Substitutions in a minibinder against a Pseudomonas 2OG-Fe(II) oxygenase

The target was a 2OG-Fe(II) oxygenase from Pseudomonas, with the sequence: MLIVDDFLPEFEVLREHAERAKFEDVVNDFDGVTYPLICRDIPGLIVESILNKLSNIVGSEILNPTMFMRRSPAGIHCPHQVHSDLSMGRKSLMLYLNHEKDCQGGTSFLSHRDTGISYNPGHPTFAALVVASQNDPDAWDIRDLAEMRPNRAVIFDAARLHRAEPVGGFGSTPQDTRVVLTCFFS

The starting minibinder had the sequence: SIRRVDGDDDDDDPLDLMMADFERNPQVARAFLNFLLRHAPDDPELFEFFQDFFDRYGDRLEKVLFR

Computed backbone of the complex, before any changes:
């Protein structure tokens, strides 16, 4: 994984937008799972700036990007704690939007204790094991932590098994609630 | 500033990333082998996966486990 500090020149504009934006729960009708507090409304000039920065870092054109923001206030229920992003693309971006005084946790990268996997191999047997264990903290060993900092980007392979930290979220207001911009891309 | 942390392969194949991780972490490689040996005999799809993985990576995996 790559850690990039001071990622976005327009960071303060993005953070102010995120504080005013509407976040909504998205319910998947097929499985009944609620994906909490998602916002896909990101200013077009900021989307362009993020994709240009990513392209310069990875050295190639960014293909098929999926970009959204997510909030995780204190007491949030997370139905899919440990996961990979392999169904969404080849690489993932996490950009932390919180003020320095509110930053805690970040993103942990894990290995499955019983099988030793740290990456989703794309095989159905291992995918089922990840789903079965994804919310059991005793099933996983933390291998690395990308600590949250304002305007820090974490770029990693989509197969890498990871979890948002802290799992229970934090904050209670638009200004202090855990907030991350995510981009899946190829 | 940009810093690389853990795994630096730009390869898109998850199996190559897994094998590189096993080379850095013999204890997780051992867990992986033990899992396959325990479960693959009774699971035809997992047995096929085990054969394919060992065909590709068997020499590297043996070096990790027996060095």
């Amino acid at each position: 994984m790559l850690i990039v500090d001071d990622f976005l020149p327009e960071f303060e504009v993005l953070r102010e937008h995120a504080e005013r934006a509407k976040f909504e729960d998205v319910v998947n009708d097929f499985d009944g799972v609620t994906y909490p507090l998602i916002c896909r409304d990101i200013p077009g000039l900021i989307v362009e700036s993020i994709l240009n920065k990513l392209s310069n870092i990875v050295g190639s054109e960014i293909l098929n990007p999926t970009m959204f923001m997510r909030r995780s206030p204190a007491g949030i229920h997370c139905p899919h704690q440990v996961h990979s992003d392999l169904s969404m693309g080849r690489k993932s971006l996490m950009l932390y939007l919180n003020h320095e005084k509110d930053c805690q946790g970040g993103t942990s990268f894990l290995s499955h204790r019983d099988t030793g996997i740290s990456y989703n191999p794309g095989h159905p047997t291992f995918a089922a094991l990840v789903v079965a264990s994804q919310n059991d903290p005793d099933a996983w060993d933390i291998r690395d932590l990308a600590e949250m900092r304002p305007n820090r980007a974490v770029i990693f392979d989509a197969a890498r098994l990871h979890r948002a930290e802290p799992v229970g979220g934090f904050g209670s207001t638009p200004q202090d609630t855990r907030v991350v911009l995510t981009c899946f891309f190829s | 500033s940009i810093r690389r942390v853990d795994g630096d392969d730009d390869d898109d194949d998850p199996l190559d990333l897994m094998m590189a991780d096993f080379e850095r972490n013999p204890q997780v490689a051992r867990a992986f082998l033990n899992f396959l040996l325990r479960h693959a005999p009774d699971d035809p799809e997992l047995f096929e996966f085990f054969q394919d993985f060992f065909d590709r990576y068997g020499d590297r995996l043996e070096k990790v486990l027996f060095r």

All structures and effects on binding described here were inferred by computation, not observed in experiments.

(1) The first mutant changed binder isoleucine 2 to serine, aspartate 6 to lysine, proline 14 to leucine and valine 28 to histidine. Ile2 had rested on target Val4, Asp6 had paired with target Arg160, Pro14 had touched target Leu86, Pro121 and Ala159, and Val28 had covered target Gly116. The mutant ranked far worse than the starting design and could not be placed reliably on the target. Charge reversal beside Arg160 may have contributed, but no substitution was isolated.

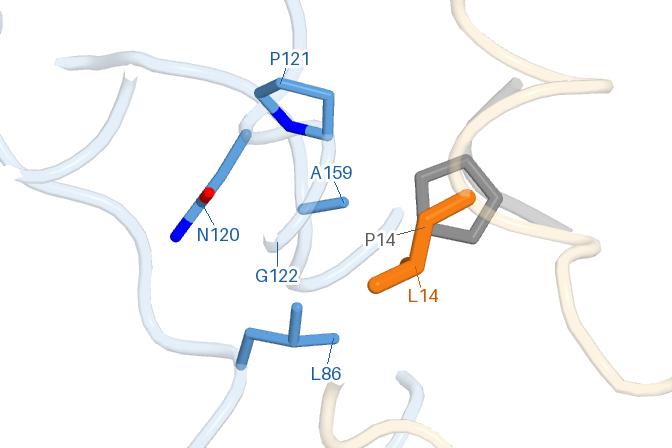
Binder proline 14 to leucine, with the old side chain gray, the new one orange, and target residues including Leu86, Pro121 and Ala159 blue. Throughout, dashed lines are the polar contacts of just the one model drawn; some don't hold up in repeat predictions, and the text doesn't count them.

(2) Valine 28, which lay against target Gly116 from the binder's second helix, was changed to asparagine. Predicted affinity rose, and this became the best design so far. Asn28 kept that contact and hydrogen-bonded to target Ser111 and Arg143. An amide probably suited these polar neighbors well enough to offset the contacts that binder Asp21 and Asn25 lost with Arg143.

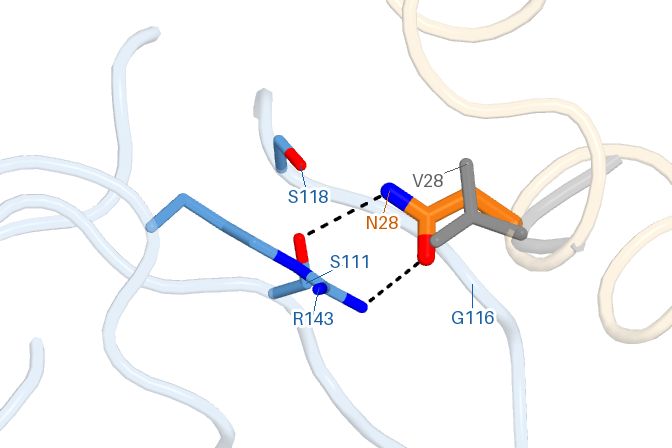
Binder valine 28 to asparagine, with target Ser111, Gly116, Ser118 and Arg143.

(3) In the binder's third helix, phenylalanine 49 to histidine replaced a ring that touched target Pro121, His123 and Phe126. This mutant came out behind in the prediction. His49 retained only His123, and binder Leu15 and Met18 also left Pro121, suggesting that this patch needed the larger, less polar ring.

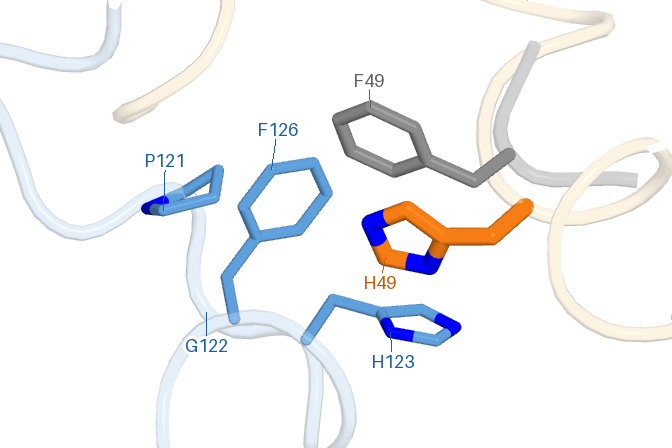
Binder phenylalanine 49 to histidine, with target Pro121, His123 and Phe126.

(4) Aspartate 10, a binder loop residue that grazed target Lys91, was changed to tyrosine. The ranking was essentially unchanged, and the substitution was not kept. Tyr10 lay against target Lys91 and Ser186 and hydrogen-bonded to the Ser186 backbone, while binder Ile2 lost target Ile57. The gains and the loss may have canceled.

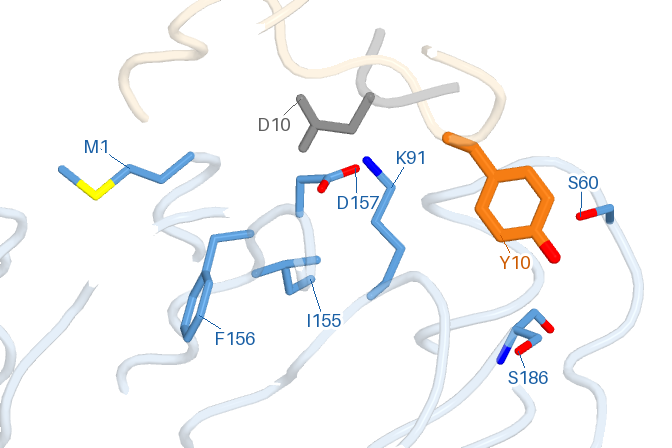
Binder aspartate 10 to tyrosine, with target residues including Lys91 and Ser186.

(5) Aspartate 8 to glutamate lengthened a binder loop residue that had no lasting contact with the target. Predicted affinity stayed about level, and aspartate was retained. The longer side chain likewise found no stable partner.

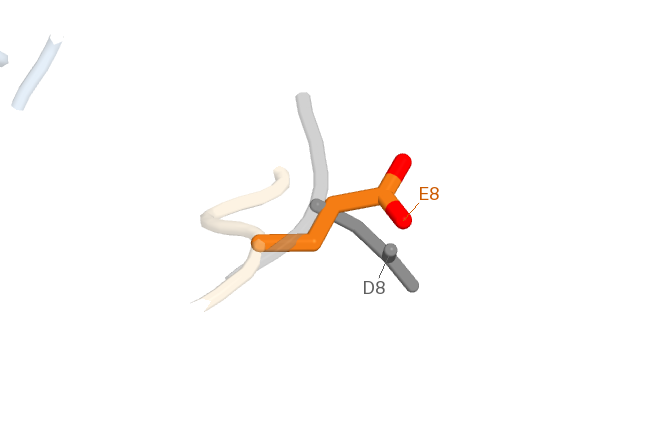
Binder aspartate 8 to glutamate, with no target residue near enough to draw.

(6) Aspartate 8 to glutamate was next combined with proline 14 to valine, methionine 18 to threonine and glutamate 45 to serine. In the binder's first helix, Pro14 had touched target Pro121 and Ala159, and Met18 target Tyr119 and Pro121; in the third, the Glu45 backbone had hydrogen-bonded to target His123. The combination ranked better, and all four substitutions were carried forward. Glu8 now formed a salt bridge with target Arg160 and hydrogen bonds to target Tyr119 and the backbones of Met1 and Asp157. Val14 kept proline's partners, Thr18 only brushed Tyr119, and Ser45 added a hydrogen bond to His123. Binder Asp43 also bonded to target Thr125. Because Glu8 alone had been neutral, its new contacts probably depended on the accompanying changes.

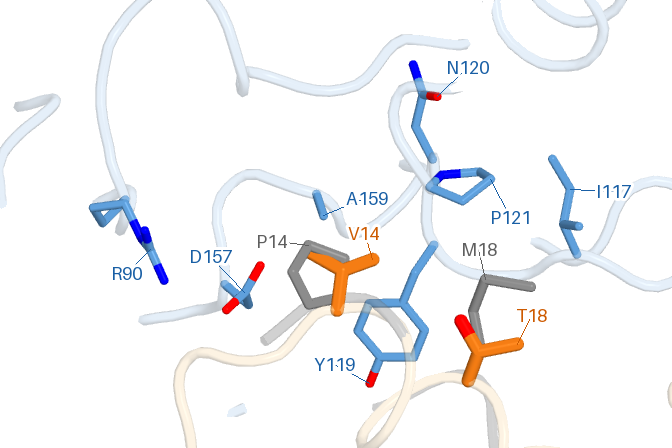
Binder proline 14 to valine and methionine 18 to threonine, with target residues including Tyr119, Pro121 and Ala159.

(7) This mutant changed binder aspartate 6 to asparagine, phenylalanine 22 to leucine, phenylalanine 32 to methionine and aspartate 43 to phenylalanine. On the target, Asp6 had engaged Arg160 and the Met1 backbone, Phe22 had skimmed Gly116, Phe32 had rested on Ile117 and Phe126, and Asp43 had bonded to Thr125. Predicted affinity fell sharply. Asn6 bonded to target Asp144 instead, Leu22 remained marginal, and Phe43 had no stable partner. Met32 kept a backbone hydrogen bond to target Thr115 but lost the ring's packing. Any of these losses could have contributed.

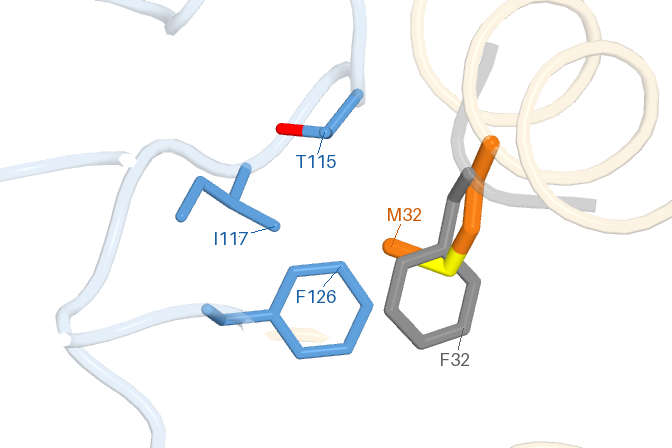
Binder phenylalanine 32 to methionine, with target Thr115, Ile117 and Phe126.

(8) Binder glutamate 8 to glutamine, aspartate 12 to glutamine, leucine 17 to proline and aspartate 21 to leucine were tested together. Glu8 had held its network around target Arg160, and Asp12 had lightly touched target Arg90. Leu17 had lain against target Tyr119 and Asp157, and Asp21 had hydrogen-bonded to target Ser118. The set was computed to be strongly unfavorable, with no dependable bound arrangement. Proline may have disrupted the first helix, although the lost charges offered another explanation.

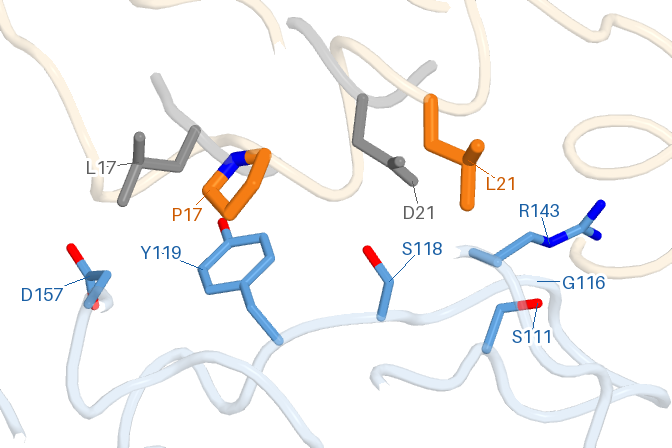
Binder aspartate 21 to leucine and leucine 17 to proline, with target residues including Ser118, Tyr119 and Asp157.

(9) Alanine 31 to asparagine altered a residue in the binder's second helix that just reached the target loop from Arg113 to Gly116. The mutant ranked about the same and was set aside. Asn31 hydrogen-bonded to the Arg113 backbone, perhaps only repaying the cost of removing water from the amide.

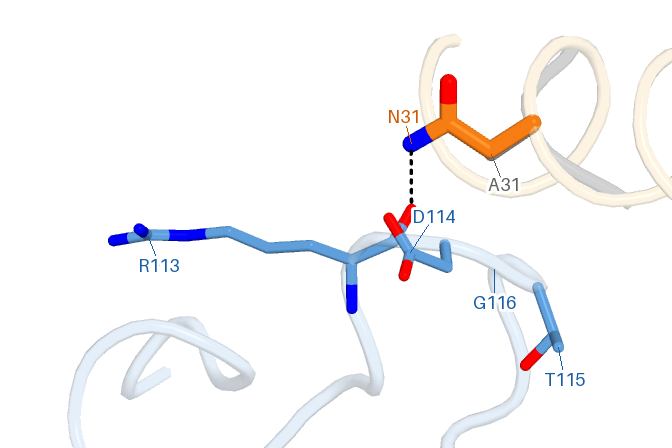
Binder alanine 31 to asparagine, with target Arg113, Asp114, Thr115 and Gly116.

(10) Aspartate 13, a binder loop residue without a persistent target partner, was changed to serine. The substitution was computed to be neutral and was not adopted. Ser13 also stayed free of the target, which probably explained the result.

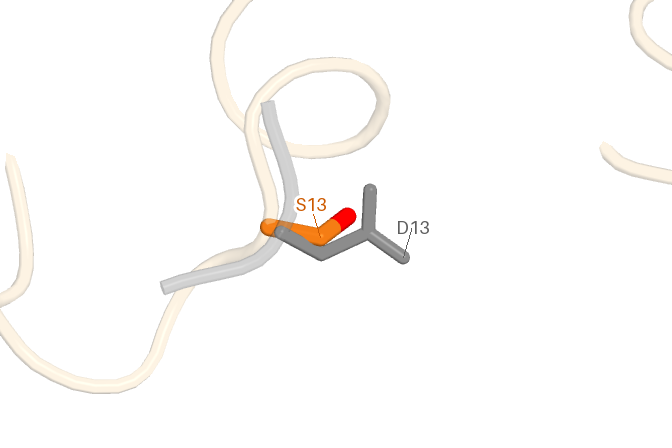
Binder aspartate 13 to serine, with no target residue near enough to draw.

(11) Valine 14 to leucine enlarged the binder side chain seated on target Pro121 and Ala159. The mutant ranked far worse than the best design so far. Leu14 kept Pro121 but exchanged Ala159 for target Leu86, and binder Asn28 and Asp43 lost their hydrogen bonds to target Ser111 and Thr125, respectively. The extra bulk may have shifted the binder, as it might also have done in the first mutant.

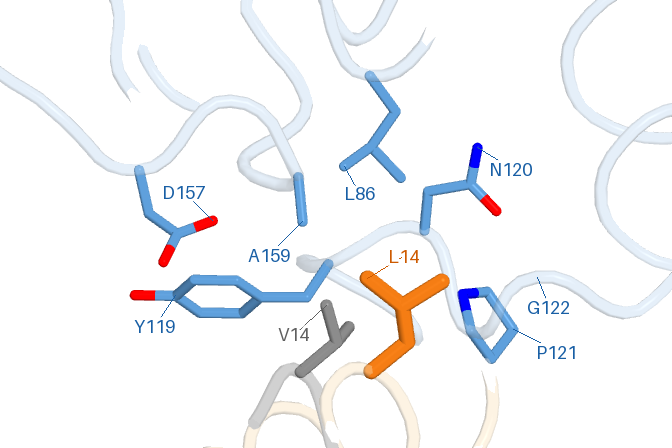
Binder valine 14 to leucine, with target residues including Leu86, Pro121 and Ala159.

(12) The next mutant combined binder serine 1 to alanine, aspartate 6 to glutamine, aspartate 11 to valine and phenylalanine 35 to tyrosine. Ser1 had paired backbones with target Asp5, Asp6 had engaged target Met1 and Arg160, and Asp11 had been unengaged. Phe35, in the second helix, had contacted target Thr115, Thr125, Phe126 and Leu129. Predicted affinity fell. Ala1 preserved the backbone pairing and Val11 stayed free, while Gln6 hydrogen-bonded to target Asp144 and Arg160 without a salt bridge. Tyr35 retained only Thr115 and Leu129. The missing charge or a hydroxyl on a largely nonpolar patch could have been responsible.

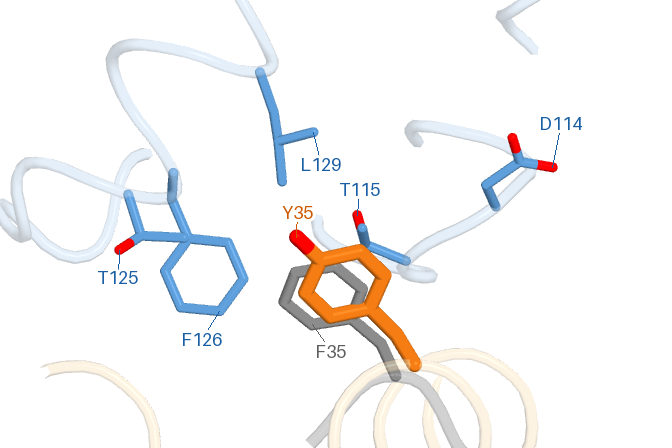
Binder phenylalanine 35 to tyrosine, with target Thr115, Thr125, Phe126 and Leu129.

(13) Binder aspartate 10, still only in glancing contact with target Lys91, was changed to leucine. This mutant came out ahead in the prediction and became the best design so far. Leu10 settled against target Leu2 and Phe156, and binder Glu8 gained packing against Phe156 and target Arg160. Leucine probably benefited from covering a hydrophobic patch that tyrosine, tested in an earlier background, had not engaged.

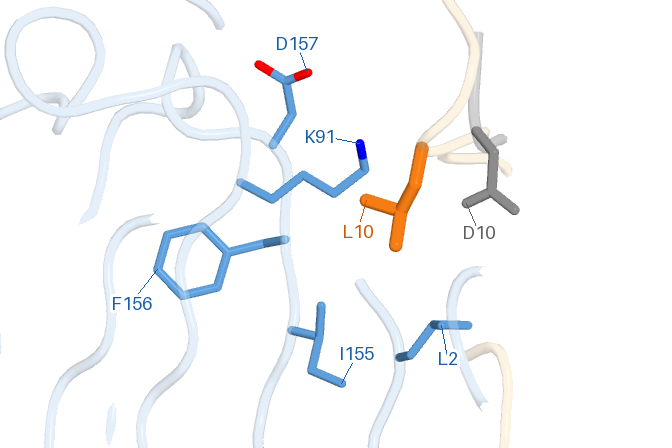
Binder aspartate 10 to leucine, with target residues including Leu2, Lys91 and Phe156.

(14) Valine 14 to proline restored the starting binder residue at a position that now touched target Ala159. The reversion was computed to be unfavorable. Pro14 kept Ala159 and added target Arg90, but binder Glu8 lost target Phe156 and Asp157, and binder Asp43 lost target Thr125. Proline's constrained backbone may have repositioned the preceding loop, outweighing gains such as a salt bridge from binder Asp11 to target Lys91.

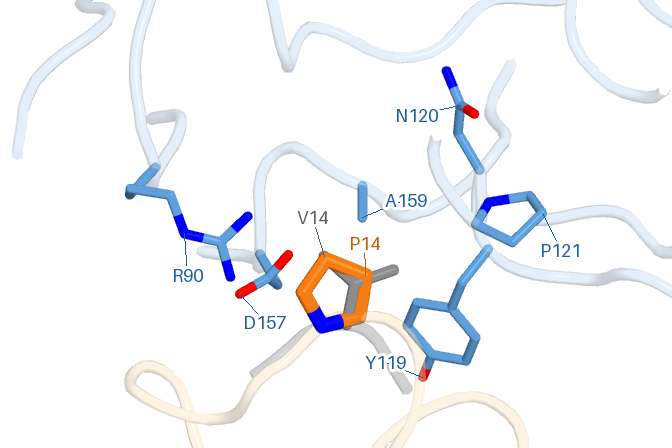
Binder valine 14 to proline, with target residues including Arg90, Pro121 and Ala159.

(15) Binder phenylalanine 32 was changed to glutamine. Its ring had lain on target Ile117 and Phe126, and its backbone had bonded to target Thr115. The mutant came out far behind in the prediction, and no reliable complex was obtained. A polar amide probably could not replace the ring on this hydrophobic surface, consistent with the packing lost by methionine in mutant 7.

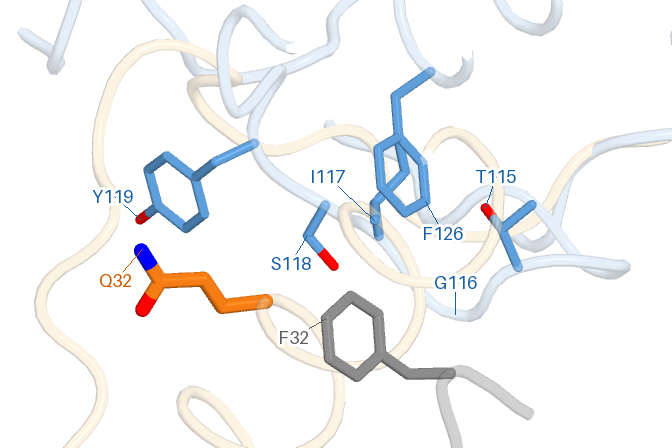
Binder phenylalanine 32 to glutamine, overlaid on the earlier design's pose, with target residues including Thr115, Ile117 and Phe126.

The best design overall was mutant 13, which ranked far better than the start and had a confidently predicted interface. It carried aspartate 8 to glutamate, aspartate 10 to leucine, proline 14 to valine, methionine 18 to threonine, valine 28 to asparagine and glutamate 45 to serine. Its sequence was: SIRRVDGEDLDDDVLDLTMADFERNPQNARAFLNFLLRHAPDDPSLFEFFQDFFDRYGDRLEKVLFR

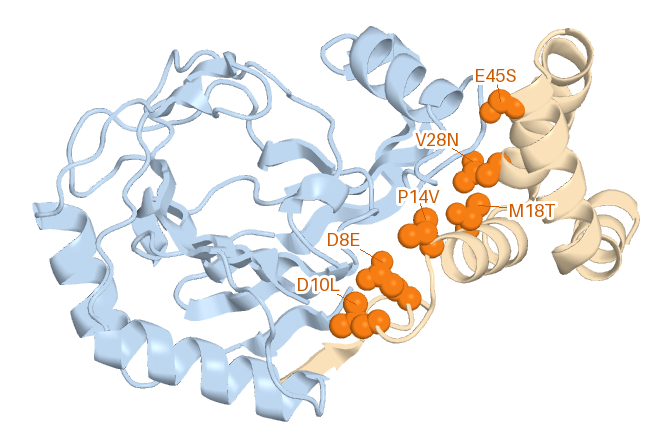
The final complex, with the target pale blue, the binder pale orange and side chains that differ from the start as orange spheres.

The predictions favored a binder that covered the surface around target Phe126 with phenylalanines at positions 32 and 49, and probably 35. Single substitutions also supported leucine at 10 against target Leu2 and Phe156, compact valine at 14 against target Ala159, and asparagine at 28 beside target Ser111 and Arg143. The favored model paired the binder's first strand with the target's N-terminal backbone and placed acidic residues 6 and 8 near target Arg160, although the value of these features was not isolated. Extra hydrogen bonds from binder positions 10 and 31 brought no predicted gain. The predictions argued against polar replacements at 32 and 49, and against leucine or proline at 14.